Antibody design against TusB

The target was protein TusB from Serratia proteamaculans: MLYTLSRSPTQCDLPALLRLTAAGDDLLLLQDGVLAGLAGSAHLELLLNAPISLYALQDDLEARGLTGHFSHKITVIGYNHFVELTEKHRSQMSW

The starting Fv, with its heavy chain (HC) and light chain (LC) each numbered sequentially, was: VH: EVQLVQSGAEVKKPGESLKISCKGSGYTSTGDIIGWVRQMPGKGLEWMGLIIPNYGYTEYSPSFQGQVTISADKSITTAYLQWSSLKASDTAMYYCARDTQSGLSYPQSWGQGTLVTVSS VL: DIVMTQTPLSSPVTLGQPASISCRSSQSVVGLFGRNALSWLQQRPGQPPRLLIYEASNRFSGVPDRFSGSGAGTDFTLKISRVEAEDVGVYYCMQTAELPHTFGGGTKVEIK

Computed backbone of the complex, before any changes:
């Protein structure tokens, strides 16, 4: 399953999303969802403890001025890699 | 150009509430990150937390979680630090600092400081 | 939390002579894209802090070239090539690689 998070973690139930995840799932942070990846944040610790691979869209980080605050533990990707993630999974869920 | 102007010095008694402000100018509120820093008399700098006003997103240092509230009013480019019940140990200088819109993580602009004195 | 350790605590210096301040972090402060998220701040007596150096070695706008920063990863140095009277104050390193952001304990530079 590919999950996408486009809302701030303060505006959604992040623990509820993470209960749905299993090994082999991917989570992509995009738009305001990139706020979940700030280095050292409690939101990031929740993500890192889940059995899921983490990605974030570089353009969304840059548009928000967050690059310098973002965790190096999340894989930052461009559009080509985003397309590859969507092709890897047969189903997606926007959170 | 970029300026952060803090509210004036405060003399308070234990148990009183307080809200101090940090007003910015010379920049847009988009992408701004405002941090708060405490300096107790004769001591070093302590990071208290931050706010990203455009998203209403706050993070606190564990040492200050539940001790203060950080907030902002982006319509007037102002960040706030507040206590519901002051203690004598809250006596300190408080600074606000701003990261630029460049996306780099360093405090380029600093307010002049607000001295808070709490004594019975 | 990343602990930042500064040495020396105090650095009395003769005018015109160099000063060197060390900062060590308990873990790497290398962030996204390999950046050293390490800043040096100066606090003159009675004044707010001001930024001197960002990303370990870049002088901020308006900072004299007698200030230089070096280091990477966990070990960083601020040097003042020729100390002037206006350089008296306390110098702090600060990491912004992860939350909570943390400061070193400070180094007081004074004229002897």
């Amino acid at each position: 399953m590919l999950y996408t998070l486009s809302r701030s973690p303060t505006q959604c139930d992040l623990p509820a999303l993470l209960r749905l995840t299993a090994a082999g799932d991917d989570l992509l942070l995009l738009q305001d969802g990139v706020l979940a990846g700030l280095a050292g944040s409690a939101h990031l610790e929740l993500l890192l403890n889940a059995p899921i691979s983490l990605y974030a869209l570089q353009d969304d980080l840059e548009a928000r001025g967050l690059t310098g605050h973002f965790s190096h533990k999340i894989t930052v990707i461009g559009y080509n890699h985003f397309v590859e993630l969507t092709e890897k999974h047969r189903s997606q869920m926007s959170w | 150009e970029v300026q952060l102007v803090q509210s004036g010095a405060e003399v308070k008694k234990p148990g009183e509430s307080l809200k101090i402000s940090c007003k910015g100018s010379g920049y847009t509120s988009t992408g701004d990150i405002i941090g708060w820093v405490r300096q107790m008399p004769g001591k070093g700098l302590e990071w208290m937390g931050l706010i990203i006003p455009n998203y209403g997103y706050t993070e606190y240092s564990p040492s200050f979680q539940g001790q203060v509230t950080i907030s902002a009013d982006k319509s007037i480019t102002t960040a706030y630090l507040q206590w519901s019940s002051l203690k004598a140990s809250d006596t300190a200088m408080y600074y606000c600092a701003r990261d630029t819109q460049s996306g780099l993580s360093y405090p380029q602009s600093w307010g002049q400081g607000t001295l808070v004195t709490v004594s019975s | 939390d990343i602990v930042m350790t500064q040495t020396p605590l105090s650095s009395p210096v003769t005018l015109g002579q160099p000063a060197s301040i060390s900062c060590r972090s308990s873990q790497s402060v290398v962030g996204l894209f390999g950046r050293n998220a390490l800043s040096w701040l100066q606090q003159r007596p009675g004044q707010p802090p001001r930024l001197l150096i960002y990303e370990a070695s870049n002088r901020f706008s308006g900072v004299p070239d007698r200030f230089s920063g070096s280091g990477a990863g966990t070990d960083f140095t601020l040097k003042i090539s020729r100390v002037e009277a206006e350089d008296v104050g306390v110098y702090y390193c600060m990491q912004t690689a992860e939350l909570p952001h943390t400061f070193g304990g400070g180094t007081k530079v004074e004229i002897k």

All structures and effects on binding described here were computed predictions, presumably reasonable guesses, and none was measured.

1. The first candidate changed LC histidine 101 to tyrosine in CDR-L3, where the histidine grazed target His69. Predicted affinity decreased sharply, and the starting design remained the reference, the best design so far. The antibody could no longer be placed reliably, so the contacts offered no explanation.

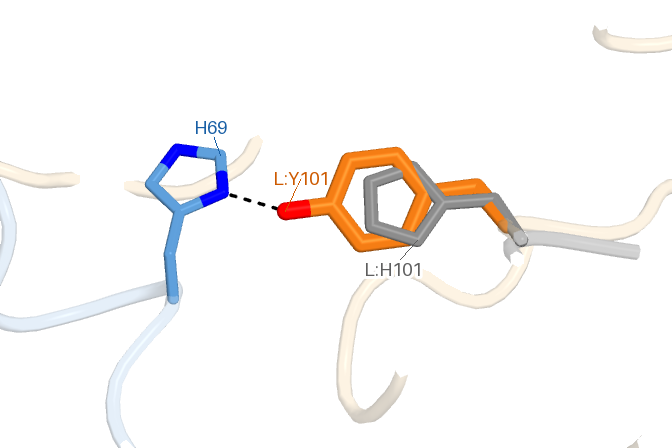
LC histidine 101 to tyrosine beside target His69, with the old side chain in gray, the new in orange and the target in blue. Throughout, dashed lines are the polar contacts of just the one model drawn; the discussion ignores those that don't recur across predictions.

2. Two swaps were made in CDR-H2, HC asparagine 54 to arginine and HC tyrosine 55 to alanine. The asparagine had no stable partner, while the tyrosine lay against target Asp32, Leu35 and Arg64. The candidate probably came out behind in the prediction and was dropped. HC Ala55 still met target Asp32, and the loop gained contacts at target Pro9 to Gln11, but others were lost at target Gly68 and His69, suggesting that the antibody had shifted.

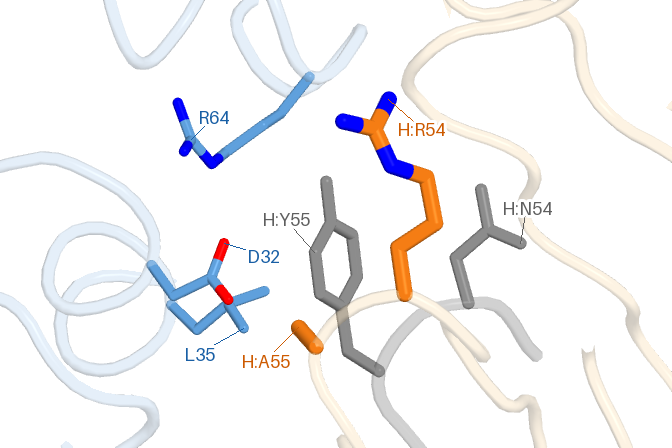
HC asparagine 54 to arginine and tyrosine 55 to alanine, with target Asp32, Leu35 and Arg64.

3. In CDR-H3, HC serine 105 to alanine altered a residue resting on target Gly68 and His69. The modelled interface improved, and this became the reference. Alanine kept the same partners. A methyl group may have suited this spot because, unlike a hydroxyl, it gives up no hydrogen bonds with water on burial.

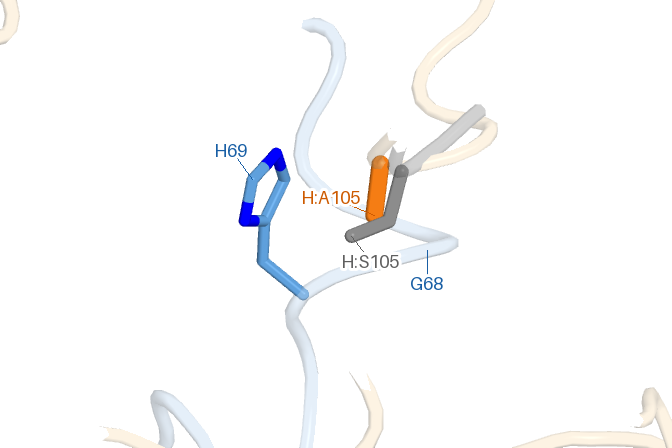
HC serine 105 to alanine, with target Gly68 and His69.

4. HC isoleucine 33 to valine, in CDR-H1, was paired with HC serine 102 to glycine, in CDR-H3. The isoleucine touched target His69, and the serine made no lasting contact. This candidate was predicted to bind far worse and was set aside. No dependable binding mode emerged. Glycine may have loosened the loop, but the two effects could not be separated.

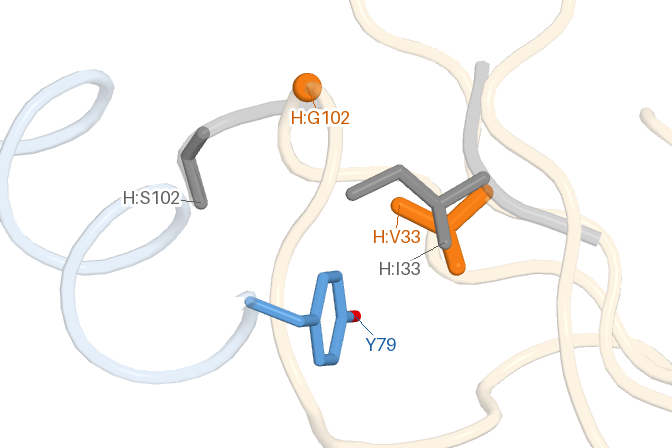
HC isoleucine 33 to valine and serine 102 to glycine near target Tyr79, with the old binder overlaid on the new pose.

5. The next candidate combined HC isoleucine 33 to valine with HC tyrosine 55 to alanine. The isoleucine met target His69, and the tyrosine met target Asp32, Leu35 and Arg64. The modelled interface deteriorated greatly, so the reference stood. The antibody's position became uncertain, perhaps because two contacting side chains were shortened at once.

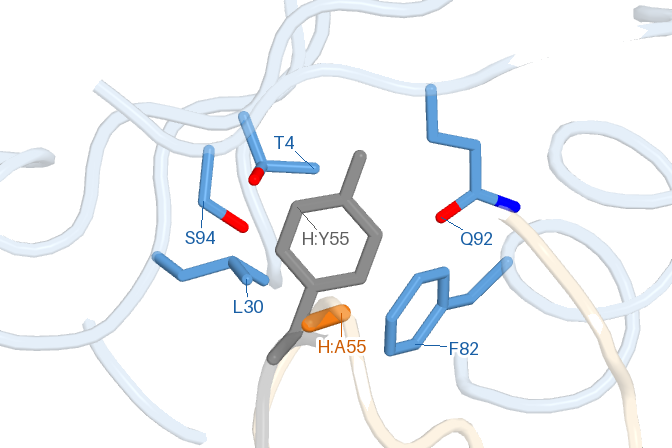
HC tyrosine 55 to alanine near target Thr4, Leu30 and Phe82, with the old binder overlaid on the new pose.

6. HC tyrosine 55 to phenylalanine removed only the hydroxyl from the ring lying against target Asp32, Leu35 and Arg64. Predicted affinity decreased steeply, and the swap was discarded. The complex had no trustworthy arrangement to inspect. One possibility was that a wholly nonpolar side chain was poorly suited to these partly charged surroundings.

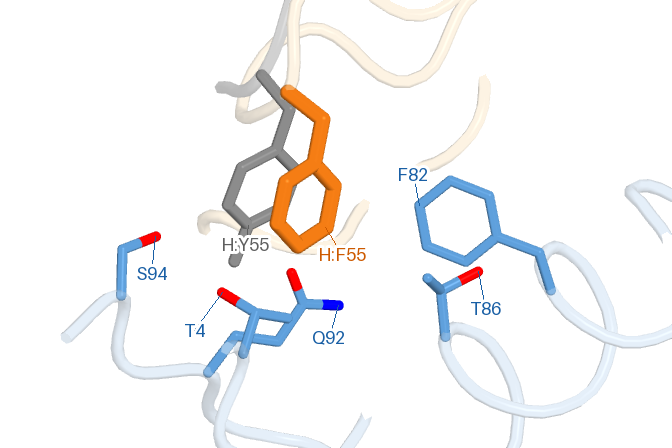
HC tyrosine 55 to phenylalanine near target Thr4, Phe82 and Gln92, with the old binder overlaid on the new pose.

7. HC isoleucine 33 to valine was combined with LC histidine 101 to tyrosine. The isoleucine rested on target His69, which the LC histidine only brushed. The pair came out ahead in the prediction and entered the reference. HC Val33 kept its contact, while LC Tyr101 both pressed against target His69 and hydrogen-bonded to it. The smaller valine may have made room for the tyrosine, although HC Ala105, absent from candidate 1, could also have mattered.

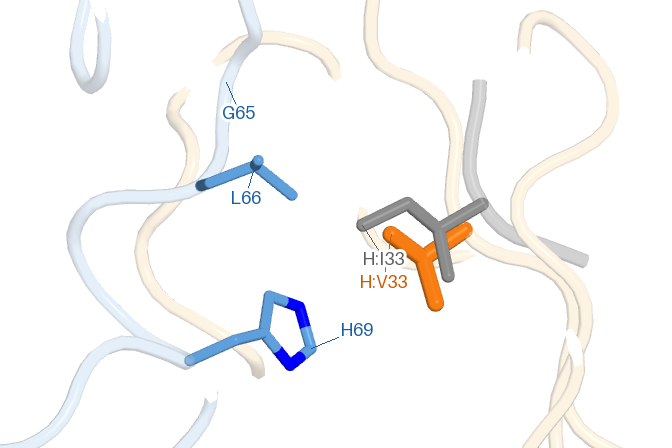
HC isoleucine 33 to valine, with target Gly65, Leu66 and His69.

8. This candidate carried HC asparagine 54 to arginine and, in CDR-L3, LC alanine 97 to valine. The asparagine had no regular partner, and the alanine skimmed target Ala39. Predicted affinity was about unchanged, and neither swap was kept. The arginine just reached target Ala63, and the valine stayed marginal. HC Tyr55 gained a hydrogen bond to target Arg64 while HC Tyr57 lost target Leu35, changes that may have cancelled.

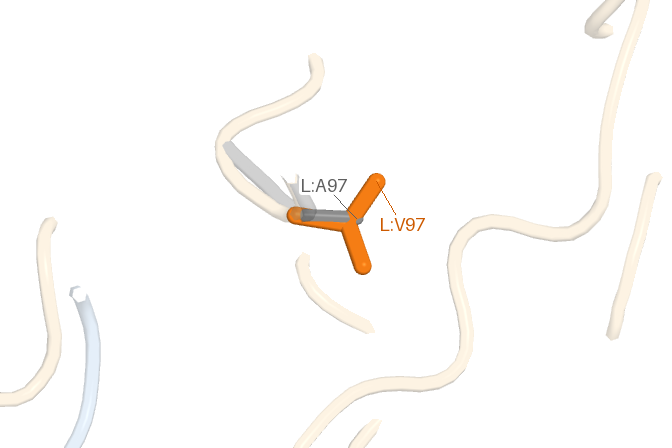
LC alanine 97 to valine, with no target residue close enough to draw.

9. HC valine 33 to isoleucine restored the original residue against target His69, while LC valine 29 to leucine altered a CDR-L1 position without consistent target contact. The result was predicted to bind worse and was not retained. HC Ile33 still touched target His69 and LC Leu29 found no partner. HC Asp99 now leaned on target His69, but HC Glu59 lost target Ser41. Extra bulk at either swapped position might have nudged the fit.

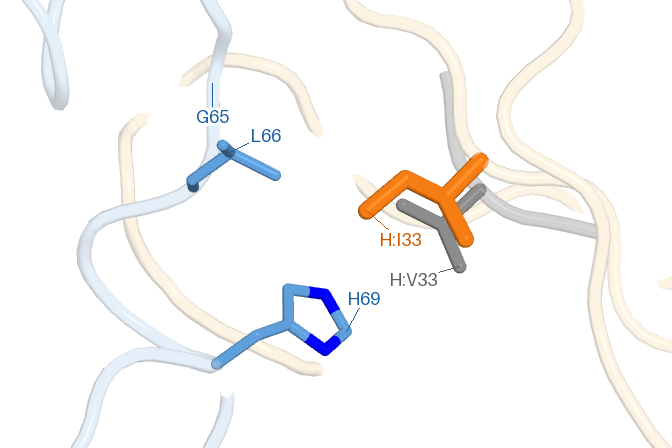
HC valine 33 to isoleucine, with target Gly65, Leu66 and His69.

10. HC glycine 103 to leucine came with LC glutamate 98 to tryptophan, one in each CDR3. The glycine shared a backbone hydrogen bond with target Gly68, and the glutamate lay against target Ala39. The candidate came out far behind in the prediction and was dropped. Yet the backbone bond survived, the leucine reached target Thr67, and the tryptophan covered target Ala39, Gly40, Leu44 and Lys73. These added contacts did not explain the loss.

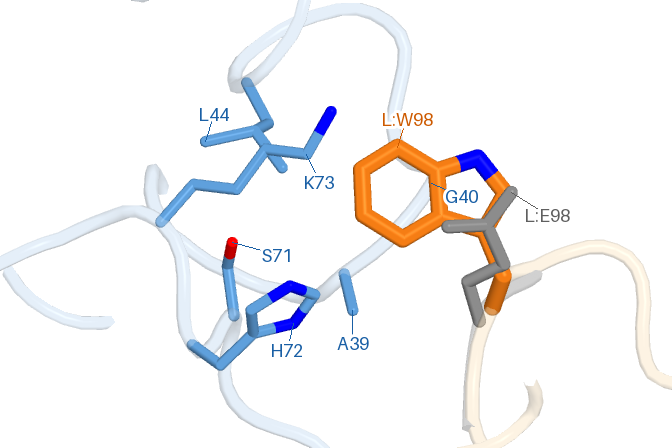
LC glutamate 98 to tryptophan, with target Ala39, Gly40, Leu44 and Lys73.

11. HC tyrosine 55 to aspartate put a short acid in place of the ring touching target Asp32, Leu35 and Arg64. The prediction was roughly level, and the reference kept its tyrosine. The aspartate sat near the like charge of target Asp32, and HC Glu59 lost target Ser41. A new hydrogen bond from HC Gln101 to the backbone of target Ala63 may have partly compensated.

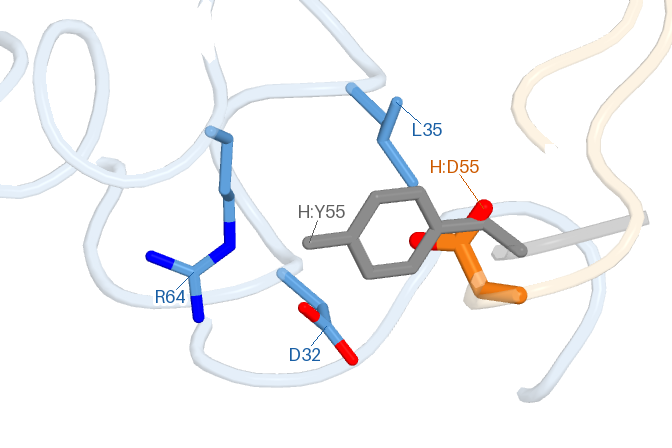
HC tyrosine 55 to aspartate, with target Asp32, Leu35 and Arg64.

12. The swaps here were HC tyrosine 55 to histidine and HC tyrosine 57 to phenylalanine. The first ring contacted target Asp32, Leu35 and Arg64, and the second target Thr10, Leu35, Leu38 and His43. The modelled interface deteriorated, so both tyrosines stayed. The histidine hydrogen-bonded to target Asp32 and reached Ser8 but left Arg64, the phenylalanine lost target Leu35, and HC Glu59 lost target Ser41. The lost packing may have outweighed the gains.

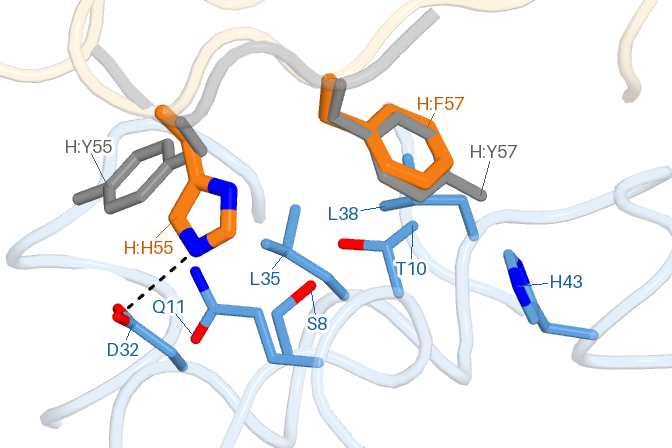
HC tyrosine 55 to histidine and tyrosine 57 to phenylalanine, with target Thr10, Asp32, Leu35, Leu38 and His43.

13. HC glycine 31 to glutamine, in CDR-H1, accompanied HC glycine 103 to serine. The former glycine lightly touched target Arg64 and Gly65, and the latter bonded to the backbone of target Gly68. Predicted affinity decreased, and the reference held. The glutamine settled against target Arg64, and the serine added target Thr67 while keeping the backbone bond. As in candidate 10, a loop may have needed glycine's conformational freedom, though neither candidate isolated that effect.

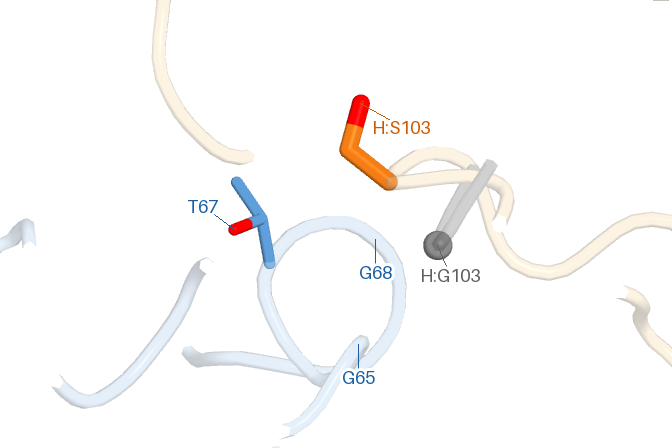
HC glycine 103 to serine, with target Gly65, Thr67 and Gly68.

14. HC aspartate 99 to asparagine, in CDR-H3, and LC tyrosine 101 to proline each replaced a hydrogen-bond partner of target His69. A large decrease in predicted affinity followed, and both swaps were discarded. The antibody had no well-defined placement. Removing a charge and an aromatic ring together plausibly dismantled the site holding that histidine.

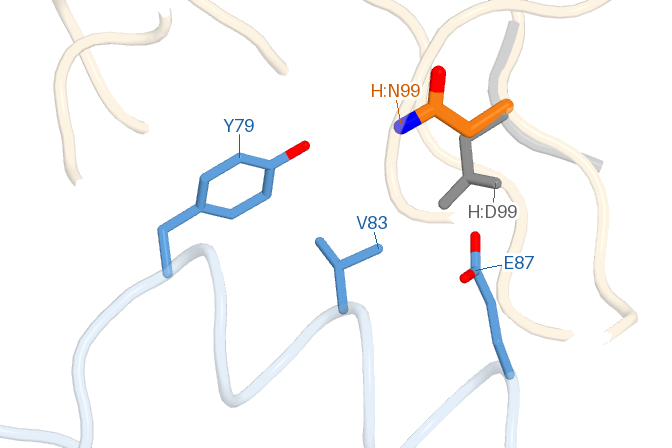
HC aspartate 99 to asparagine near target Tyr79, Val83 and Glu87, with the old binder overlaid on the new pose.

15. HC leucine 104 to aspartate, in CDR-H3, was tried with LC valine 30 to tyrosine, in CDR-L1. The old residues grazed target Gly68 and His72, respectively. Predicted to bind worse, the candidate was left behind. The new side chains made the same faint contacts, leaving the cause unclear.

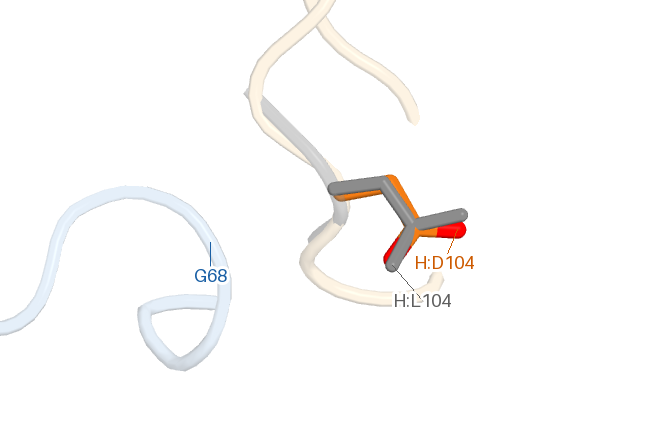
HC leucine 104 to aspartate, with target Gly68.

16. CDR-L1 received LC glycine 31 to tyrosine and LC phenylalanine 33 to lysine. The glycine brushed target His72, while the phenylalanine sat against target Gln58, Thr67 and Val76. The modelled interface deteriorated severely, and the reference was unchanged. No convincing pose remained. Either a charge on a partly nonpolar patch or a bulky ring replacing glycine could have been responsible.

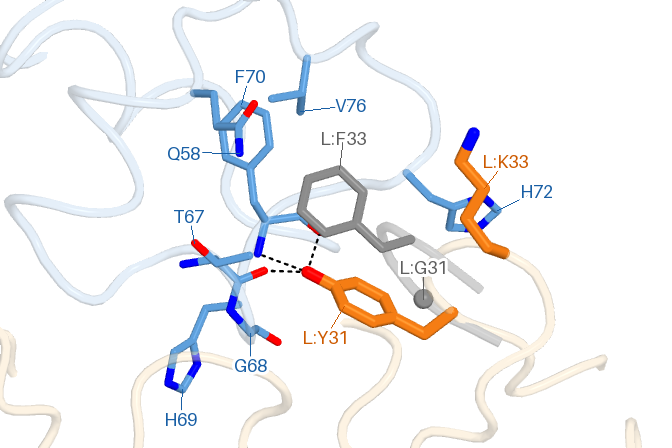
LC glycine 31 to tyrosine and phenylalanine 33 to lysine, with target Gln58, Thr67, His72 and Val76.

17. HC isoleucine 34 to leucine, in CDR-H1, was paired with LC phenylalanine 33 to tyrosine. The isoleucine had no persistent target contact, and the phenylalanine met target Gln58, Thr67 and Val76. Predicted affinity increased, making this the reference. The leucine likewise had no target partner, and the tyrosine kept only target Thr67, so the contacts did not account for the gain, which could have come from either swap.

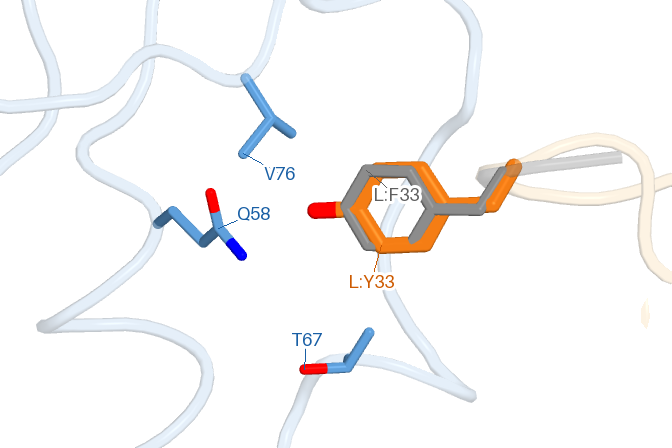
LC phenylalanine 33 to tyrosine, with target Gln58, Thr67 and Val76.

Candidate 17 was the best overall and was predicted to bind far better than the start. It carried HC isoleucine 33 to valine, isoleucine 34 to leucine and serine 105 to alanine, together with LC phenylalanine 33 to tyrosine and histidine 101 to tyrosine.

Its sequence was: VH: EVQLVQSGAEVKKPGESLKISCKGSGYTSTGDVLGWVRQMPGKGLEWMGLIIPNYGYTEYSPSFQGQVTISADKSITTAYLQWSSLKASDTAMYYCARDTQSGLAYPQSWGQGTLVTVSS VL: DIVMTQTPLSSPVTLGQPASISCRSSQSVVGLYGRNALSWLQQRPGQPPRLLIYEASNRFSGVPDRFSGSGAGTDFTLKISRVEAEDVGVYYCMQTAELPYTFGGGTKVEIK

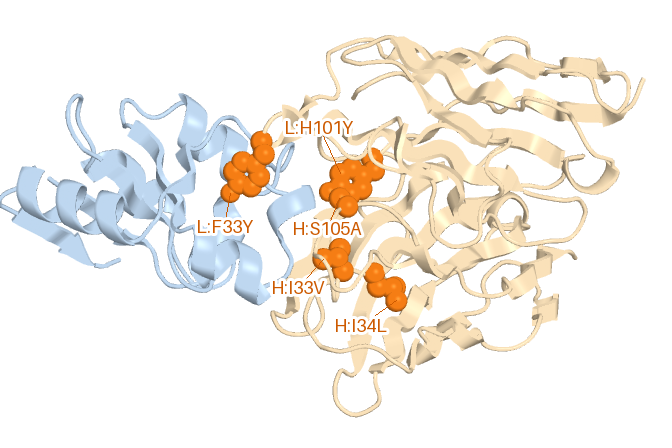
The whole final complex, with the target in pale blue, the binder in pale orange and side chains differing from the start as orange spheres.

The predictions favored a close fit around target Gly68 and His69. Small nonpolar side chains, HC Val33 and Ala105, supplied packing, while HC Asp99 and LC Tyr101 hydrogen-bonded to the histidine and HC Gly103 bonded to the target backbone. Only the alanine was shown to help as a single swap. The valine and tyrosine came out ahead when introduced together, although each had appeared in losing candidates.

Around this center, the favored design placed aromatic HC Tyr57 against target Thr10, Leu35, Leu38 and His43, and HC Tyr55 against target Asp32, Leu35 and Arg64. At HC position 55, aspartate was tolerated, whereas phenylalanine, in an earlier reference, was not. LC Glu98, LC Leu99 and HC Glu59 covered target Ala39 to Ser41, with the leucine making a backbone hydrogen bond. Nonpolar LC Leu32 met target Phe70 and Val76, and aromatic LC Tyr33 met target Thr67.

The predictions disfavored candidates that removed the hydrogen-bond partners of target His69, replaced loop glycines, put lysine at LC position 33 or put tryptophan at LC position 98, although all these warnings came from paired swaps. Larger side chains that simply touched more of TusB were no guarantee of higher predicted affinity.